Designing a minibinder against ClpS

The binder covers a patch of the Clp protease adapter protein ClpS where helices carrying methionine, leucine and histidine meet a loop bearing aspartates and a phenylalanine.

Target sequence: MSKLKDSLLVLNQGSDVDPSQPNQDDGLLLAPDKPALKRPSMYQVVMLNDDFTPMHFVVEVLVRFFAMNEEKATQVMLAVHTQGKAVCGIYSKDIAETKVAQVNEYSAECDHPLLCELQKQD

Starting binder, 91 residues: GPPPEVVAEVELYRDENGNYVVIFIYPDGTRETRIISPEAELYIMEIGEDIYIIIHIDPEYILDIHYNPVEGVFRWVLREKQPRGYPRRPQ

The two are predicted to dock like this:
């Protein structure tokens, strides 16, 4: 299973033609294997419900750290409440880790038990 | 957690002292009234035709009320607050 990388789109040719396809000289396809394109593994930031964090604080966190408007943040907060957890966003690993840390540290600074966790997306 | 109670109607208003008054009206016409302190945090949200009323009854309890428009009924549960781990899952 190939992974995507940033250089991907330029060289992702199926049979020919896109890049200077003619670089496959000489006719027979003795062309070297194309470099494998790597896509980064993506991670979900998942917010967990608790019954002690004020719901307005959950909405604030979703607006502040996940760039939601208030309507969307309220819908996600309600999903956290009713379903026990909800996905707040999907990011590359480094960004998802940063989001989890920001939420968990901000919540702790405000004396709320709200937590997010990281979940690798398959 | 305890299973939700099914009711035909829910009335919610504030009395003259600022308390929240919640009245559950069962299909057989039986009524159950809960009077909740004015300091309780109360949230009312509409998502589509669903209505959610969530009342934090400090320090120990939460009252969850949900109108399911497909079934045309309200469901409610009074439950203890939990620090982590959702005590009920949506259907």
């Amino acid at each position: 299973m190939s992974k995507l990388k940033d250089s991907l789109l330029v060289l992702n040719q199926g049979s020919d033609v896109d890049p200077s396809q003619p670089n496959q000289d000489d006719g027979l396809l003795l062309a070297p294997d194309k470099p494998a394109l790597k896509r980064p593994s993506m991670y979900q930031v998942v917010m967990l419900n608790d019954d002690f964090t004020p719901m307005h604080f959950v909405v604030e966190v979703l607006v502040r750290f996940f760039a939601m408007n208030e309507e969307k943040a309220t819908q996600v907060m309600l999903a956290v409440h009713t379903q026990g957890k909800a996905v707040c966003g999907i990011y590359s690993k480094d960004i998802a880790e940063t989001k989890v840390a920001q939420v968990n540290e901000y919540s702790a600074e405000c004396d709320h038990p709200l937590l997010c966790e990281l979940q690798k997306q398959d | 957690g305890p299973p939700p109670e099914v009711v035909a109607e829910v009335e919610l208003y504030r009395d003259e002292n600022g308390n929240y008054v919640v009245i559950f009206i069962y299909p057989d016409g039986t009524r159950e009234t809960r009077i909740i302190s004015p300091e309780a945090e109360l949230y009312i949200m509409e998502i589509g035709e669903d209505i959610y009323i969530i009342i934090h009854i400090d320090p120990e309890y939460i009252l969850d009320i949900h109108y399911n428009p497909v079934e045309g009924v309200f469901r409610w549960v009074l439950r203890e607050k939990q620090p982590r781990g959702y005590p009920r899952r949506p259907q």

All structures and binding effects here are computed predictions, and experiments might show otherwise. Each candidate makes one or more swaps in the template, the best binder so far, and replaces it only by improving on it.

1. Where does Lys81Ala belong: stronger binder, weaker binder or no change? Weaker, by prediction. The binder's loop lysine rests against target Asp51 and Phe52, and with alanine the binder cannot be placed reliably. A long, positive side chain probably suits this acidic and aromatic spot.

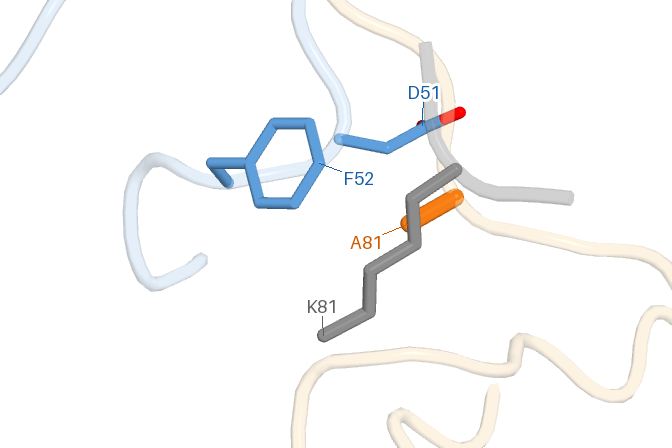
Lys81Ala beside target Asp51 and Phe52, with the old side chain gray, the new one orange and target residues blue. These views use one predicted model apiece and draw its polar contacts as dashes; the description keeps to bonds found in a majority of the models.

2. Is Asp64Ile+Pro83Arg+Tyr86Arg better, worse or equivalent? Predicted far worse. In the template, strand residue Asp64 hydrogen-bonds to target His81, while loop residues Pro83 and Tyr86 respectively meet target Phe52 and graze Gly84. The candidate has no dependable binding position, and no single swap can be blamed.

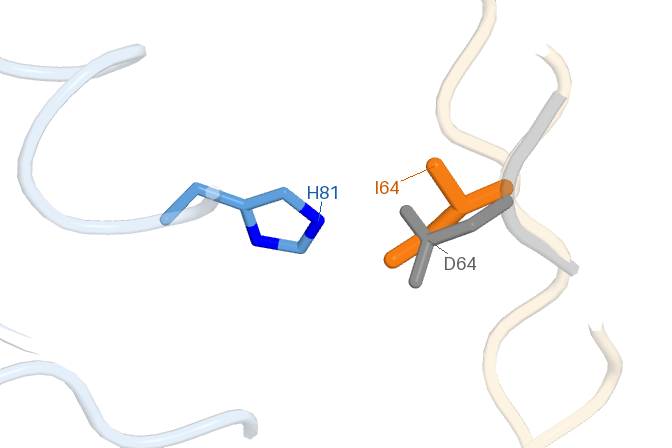
Asp64Ile near target His81, overlaid on the earlier pose.

3. What happens to predicted affinity with Tyr86Trp? It holds about steady. The loop tyrosine only brushes target Gly84, and tryptophan finds no lasting contact, so little seems to be lost or gained.

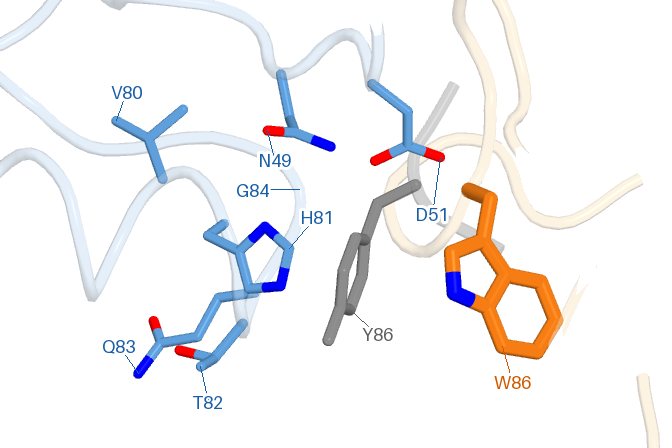
Tyr86Trp with target Asn49, Asp51 and Val80 through Gly84.

4. Is Ile54Val predicted to be the better binder? Yes, and it becomes the template. This strand position touches target Met55 and His81 with either side chain, and binder Tyr43 gains contact with target His56. Trimming a methyl group may let the sheet settle more comfortably.

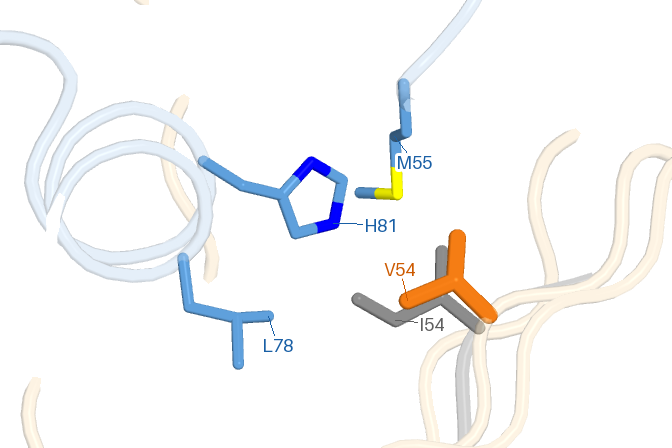
Ile54Val among target Met55, Leu78 and His81.

5. Does Ile47Tyr+Pro59Ile+Pro83His improve binding? No, predicted binding is worse. On the binder's strand, Tyr47 keeps isoleucine's contact with target Gln75 but loses Leu78. In its loops, position 59 still skims target Phe52, and His83 hydrogen-bonds to target Asp50, which proline only grazes. Binder Tyr43 also loses its hydrogen bond to target Met55 and its contact with His56. These losses may outweigh the new bond.

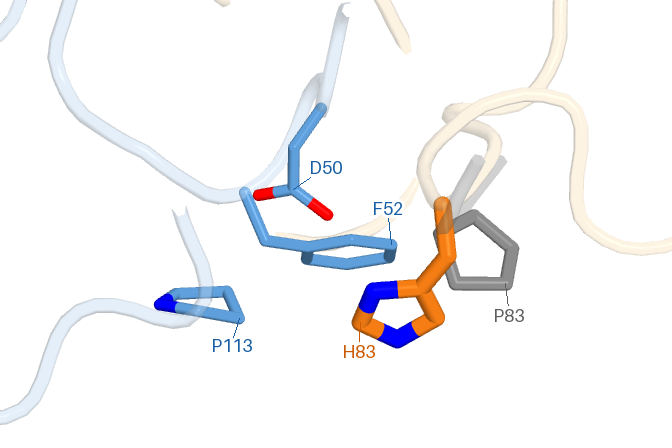
Pro83His with target Asp50, Phe52 and Pro113.

6. Is Asp64Glu stronger than the template? No, it is predicted to be far weaker. Aspartate lies against target His81 and hydrogen-bonds to it, whereas glutamate leaves the binder's placement uncertain. The charge is unchanged, which suggests that reach matters.

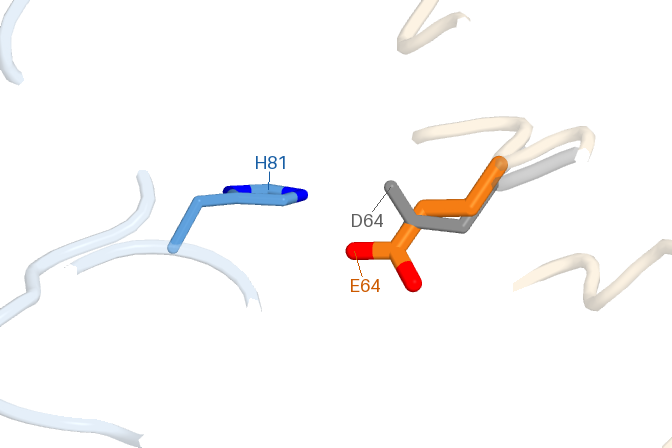
Asp64Glu near target His81, overlaid on the earlier pose.

7. Does Tyr86His count as stronger, weaker or unchanged? Weaker, as modelled. Neither loop residue keeps a consistent contact with the target, so the contacts do not explain the drop.

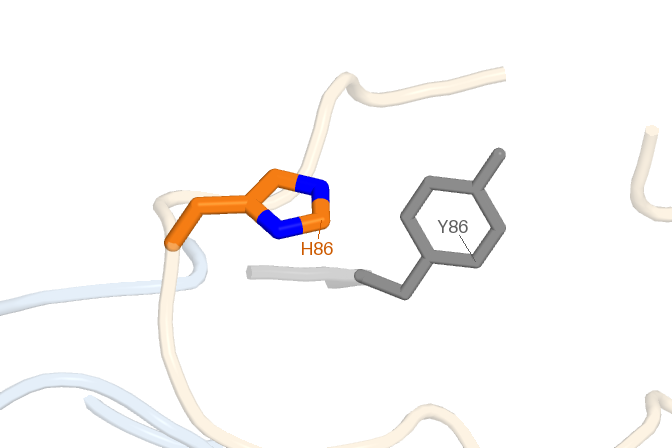
Tyr86His, with the old binder overlaid on the new pose and no target residue close enough to draw.

8. How does Lys81Tyr rate: better, worse or equivalent? Predicted far worse. Lysine's contacts with target Asp51 and Phe52 give way to an unresolved binding position. Since both alanine and tyrosine fall short, positive charge and flexibility are plausibly what count.

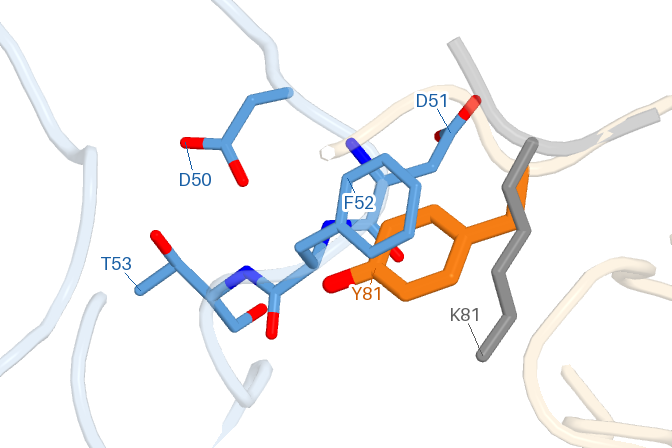
Lys81Tyr beside target Asp50 through Thr53, overlaid on the earlier pose.

9. How does predicted affinity respond to Arg79Asn? It falls sharply. The strand arginine forms a salt bridge with target Asp51, and no reliable complex emerges after the swap. Short, neutral asparagine cannot supply that charge pairing, which likely explains the loss.

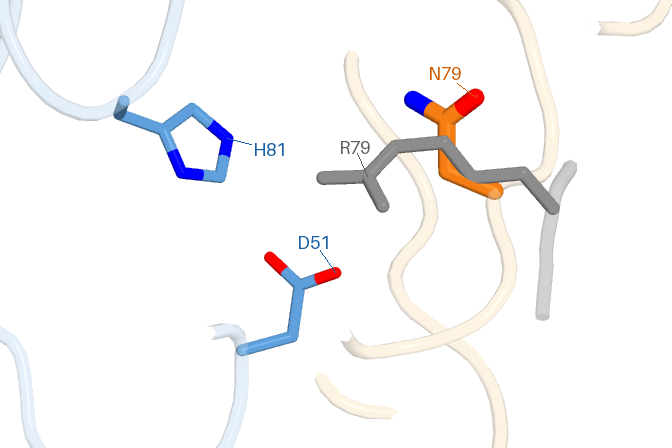
Arg79Asn with target Asp51 and His81, overlaid on the earlier pose.

10. Is Ile62His expected to bind better? No, far worse. The strand isoleucine sits against target Asp51, while the histidine variant cannot be positioned with confidence. A polar ring may fit poorly in the space that the branched hydrocarbon fills.

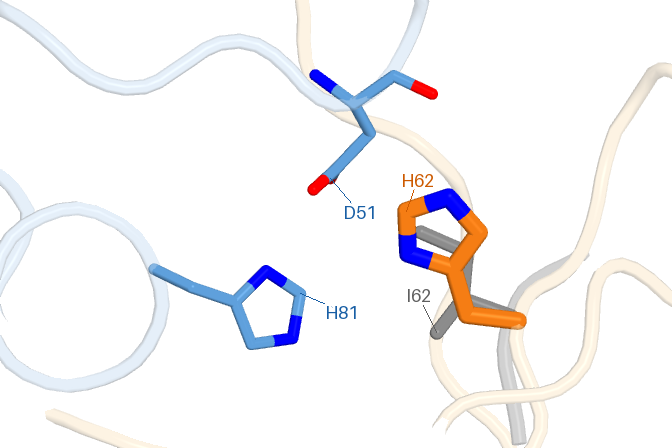
Ile62His with target Asp51 and His81, overlaid on the earlier pose.

11. Does Tyr43Thr help binding? No, predicted binding is worse. The strand tyrosine contacts target Met55 and His56 and hydrogen-bonds to the Met55 backbone. Threonine only grazes target Met55 and Met77, and seems too short, even though binder Ile62 gains contact with target His81.

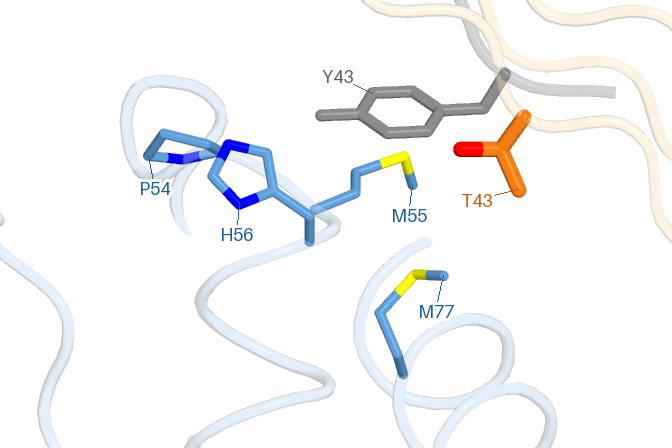
Tyr43Thr with target Pro54, Met55, His56 and Met77.

12. Is Tyr43Leu stronger than the template? Yes, it is predicted stronger and is carried forward. Leucine gives up tyrosine's hydrogen bond but nestles against target Met55 and Thr74. The binder shifts: its Glu41 now meets target Met55 and hydrogen-bonds to the target's His56 backbone, and its Met45 takes over from Ile47 against target Gln75. Leucine may offer the nonpolar reach that threonine lacks while making room for Glu41.

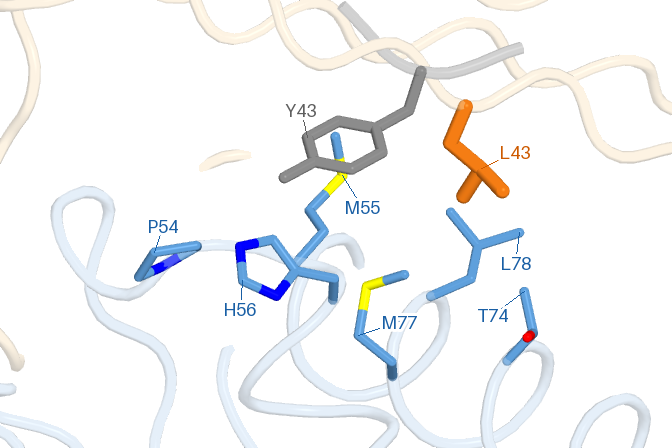
Tyr43Leu among target residues including Met55, His56 and Thr74.

13. Which bin fits Leu42Ala: stronger, weaker or no change? Far weaker, by prediction. The strand leucine only skims target Met55. Alanine contacts target Pro54, but the binder shifts, separating its Leu43 from target Thr74 and its Tyr52 from target Thr82. The cost therefore appears to be indirect.

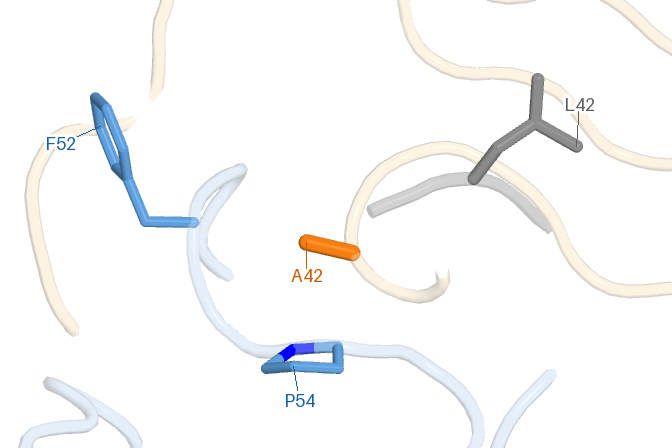
Leu42Ala near target Phe52 and Pro54, with the old binder overlaid on the new pose.

14. Is Ile23Thr better, worse or equivalent? About equivalent in predicted binding, so the template stays. Neither side chain at this strand position has a persistent target contact, which fits the lack of change.

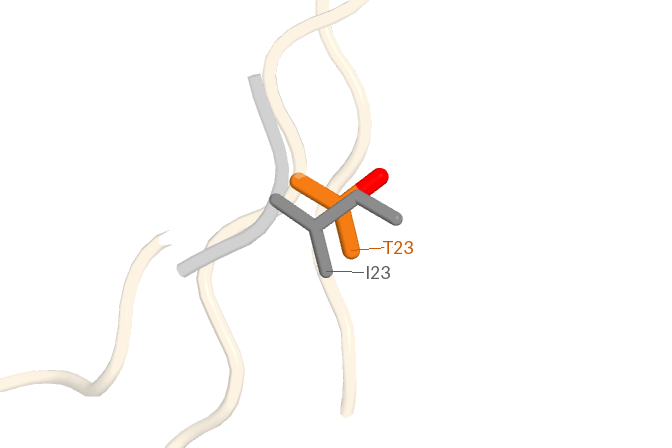
Ile23Thr, with no target residue close enough to draw.

15. What does Pro59Asp+Leu78Lys+Arg84Tyr do to predicted affinity? It falls steeply. The binder's loop Arg84 lies against target Leu48 and Leu115 and hydrogen-bonds to the Pro113 backbone, while binder Pro59 and Leu78 make little or no contact. The candidate's placement is uncertain. Losing Arg84 is a plausible cause, but that swap is not tested alone.

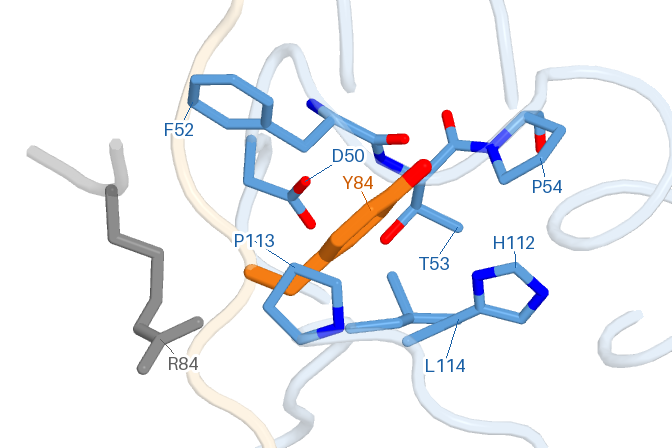
Arg84Tyr near target residues including Phe52 and Pro113, overlaid on the earlier pose.

16. Is Glu41Leu predicted to be the better binder? No, far worse. The strand glutamate touches target Pro54 and Met55 and hydrogen-bonds to the backbone of target Met55 and His56. Leucine's side chain cannot make such bonds, which may be why no dependable complex appears.

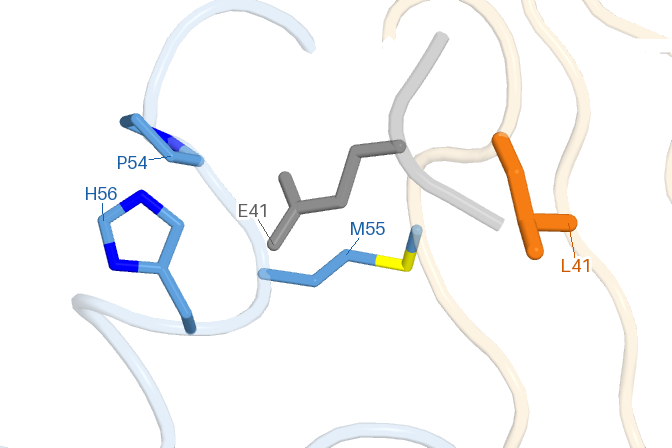
Glu41Leu with target Pro54, Met55 and His56, overlaid on the earlier pose.

17. Does Glu41Arg make binding better? No, predicted binding is far worse. Arginine loses the backbone bonds and merely brushes target Pro54. As the binder shifts, its Leu43 leaves target Thr74, and its Ile47 replaces Met45 against target Gln75. Backbone amides at the start of this target helix probably need an acceptor, and arginine is a donor.

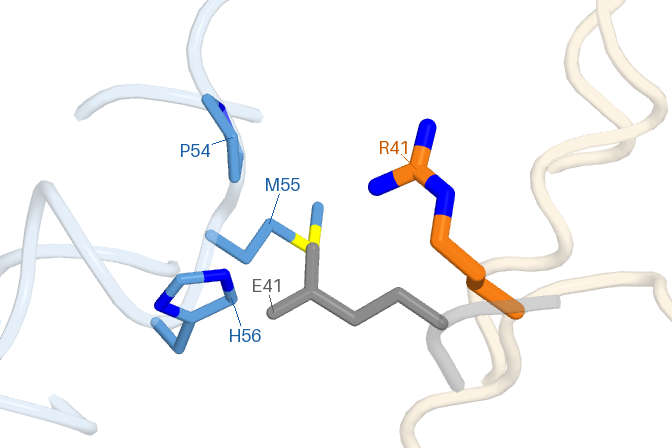
Glu41Arg with target Pro54, Met55 and His56.

18. Is Leu42Ala+Pro59Trp+Leu78Glu stronger than the template? Yes, it is predicted stronger and becomes the template. Before and after, binder position 42 grazes target Met55, loop position 59 grazes target Phe52, and strand position 78 has no lasting contact. Binder Ile47 loses touch with target Leu78. These contacts do not explain the gain, but Leu42Ala alone is very costly, so its companions evidently matter.

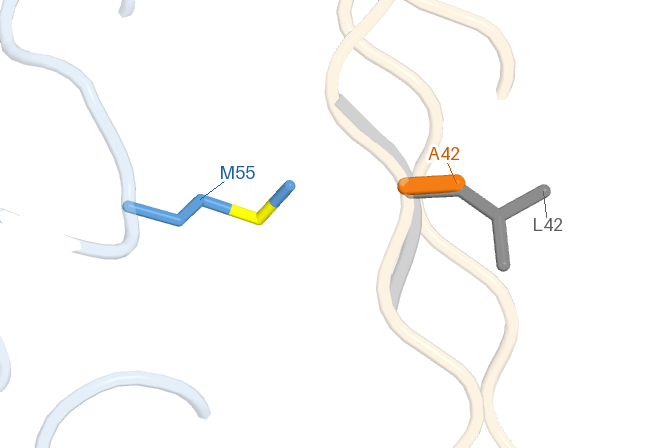
Leu42Ala beside target Met55.

That candidate is the best overall. It carries Leu42Ala+Tyr43Leu+Ile54Val+Pro59Trp+Leu78Glu, has a confidently modelled interface, and is predicted to bind far better than the starting design.

Final binder: GPPPEVVAEVELYRDENGNYVVIFIYPDGTRETRIISPEAEALIMEIGEDIYIVIHIDWEYILDIHYNPVEGVFRWVEREKQPRGYPRRPQ

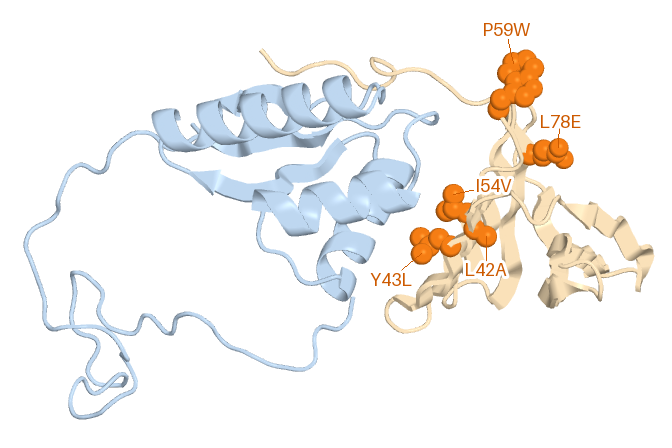
The final complex, with the target pale blue, the binder pale orange and side chains that differ from the start as orange spheres.

Against ClpS, the predictions favor a largely nonpolar sheet face flanked by well-placed polar groups. Binder Leu43, Met45, Tyr52 and Val54 cover the target's helical surface around Met55, Thr74, Leu78 and His81. Leucine is preferred to tyrosine or threonine at 43, valine to isoleucine at 54, and isoleucine to histidine at 62.

Around that face, the favored binder residues are Glu41 for the backbone of target Met55 and His56, Asp64 for target His81, and positively charged Arg79 and Lys81 beside target Asp51. Binder Gln82, Pro83 and Arg84 extend the interface over the target's loops, though none is tested alone. The predictions argue against removing the acceptor at 41, lengthening Asp64, neutralizing 79 or 81, placing histidine at 86, or shrinking Leu42 on its own.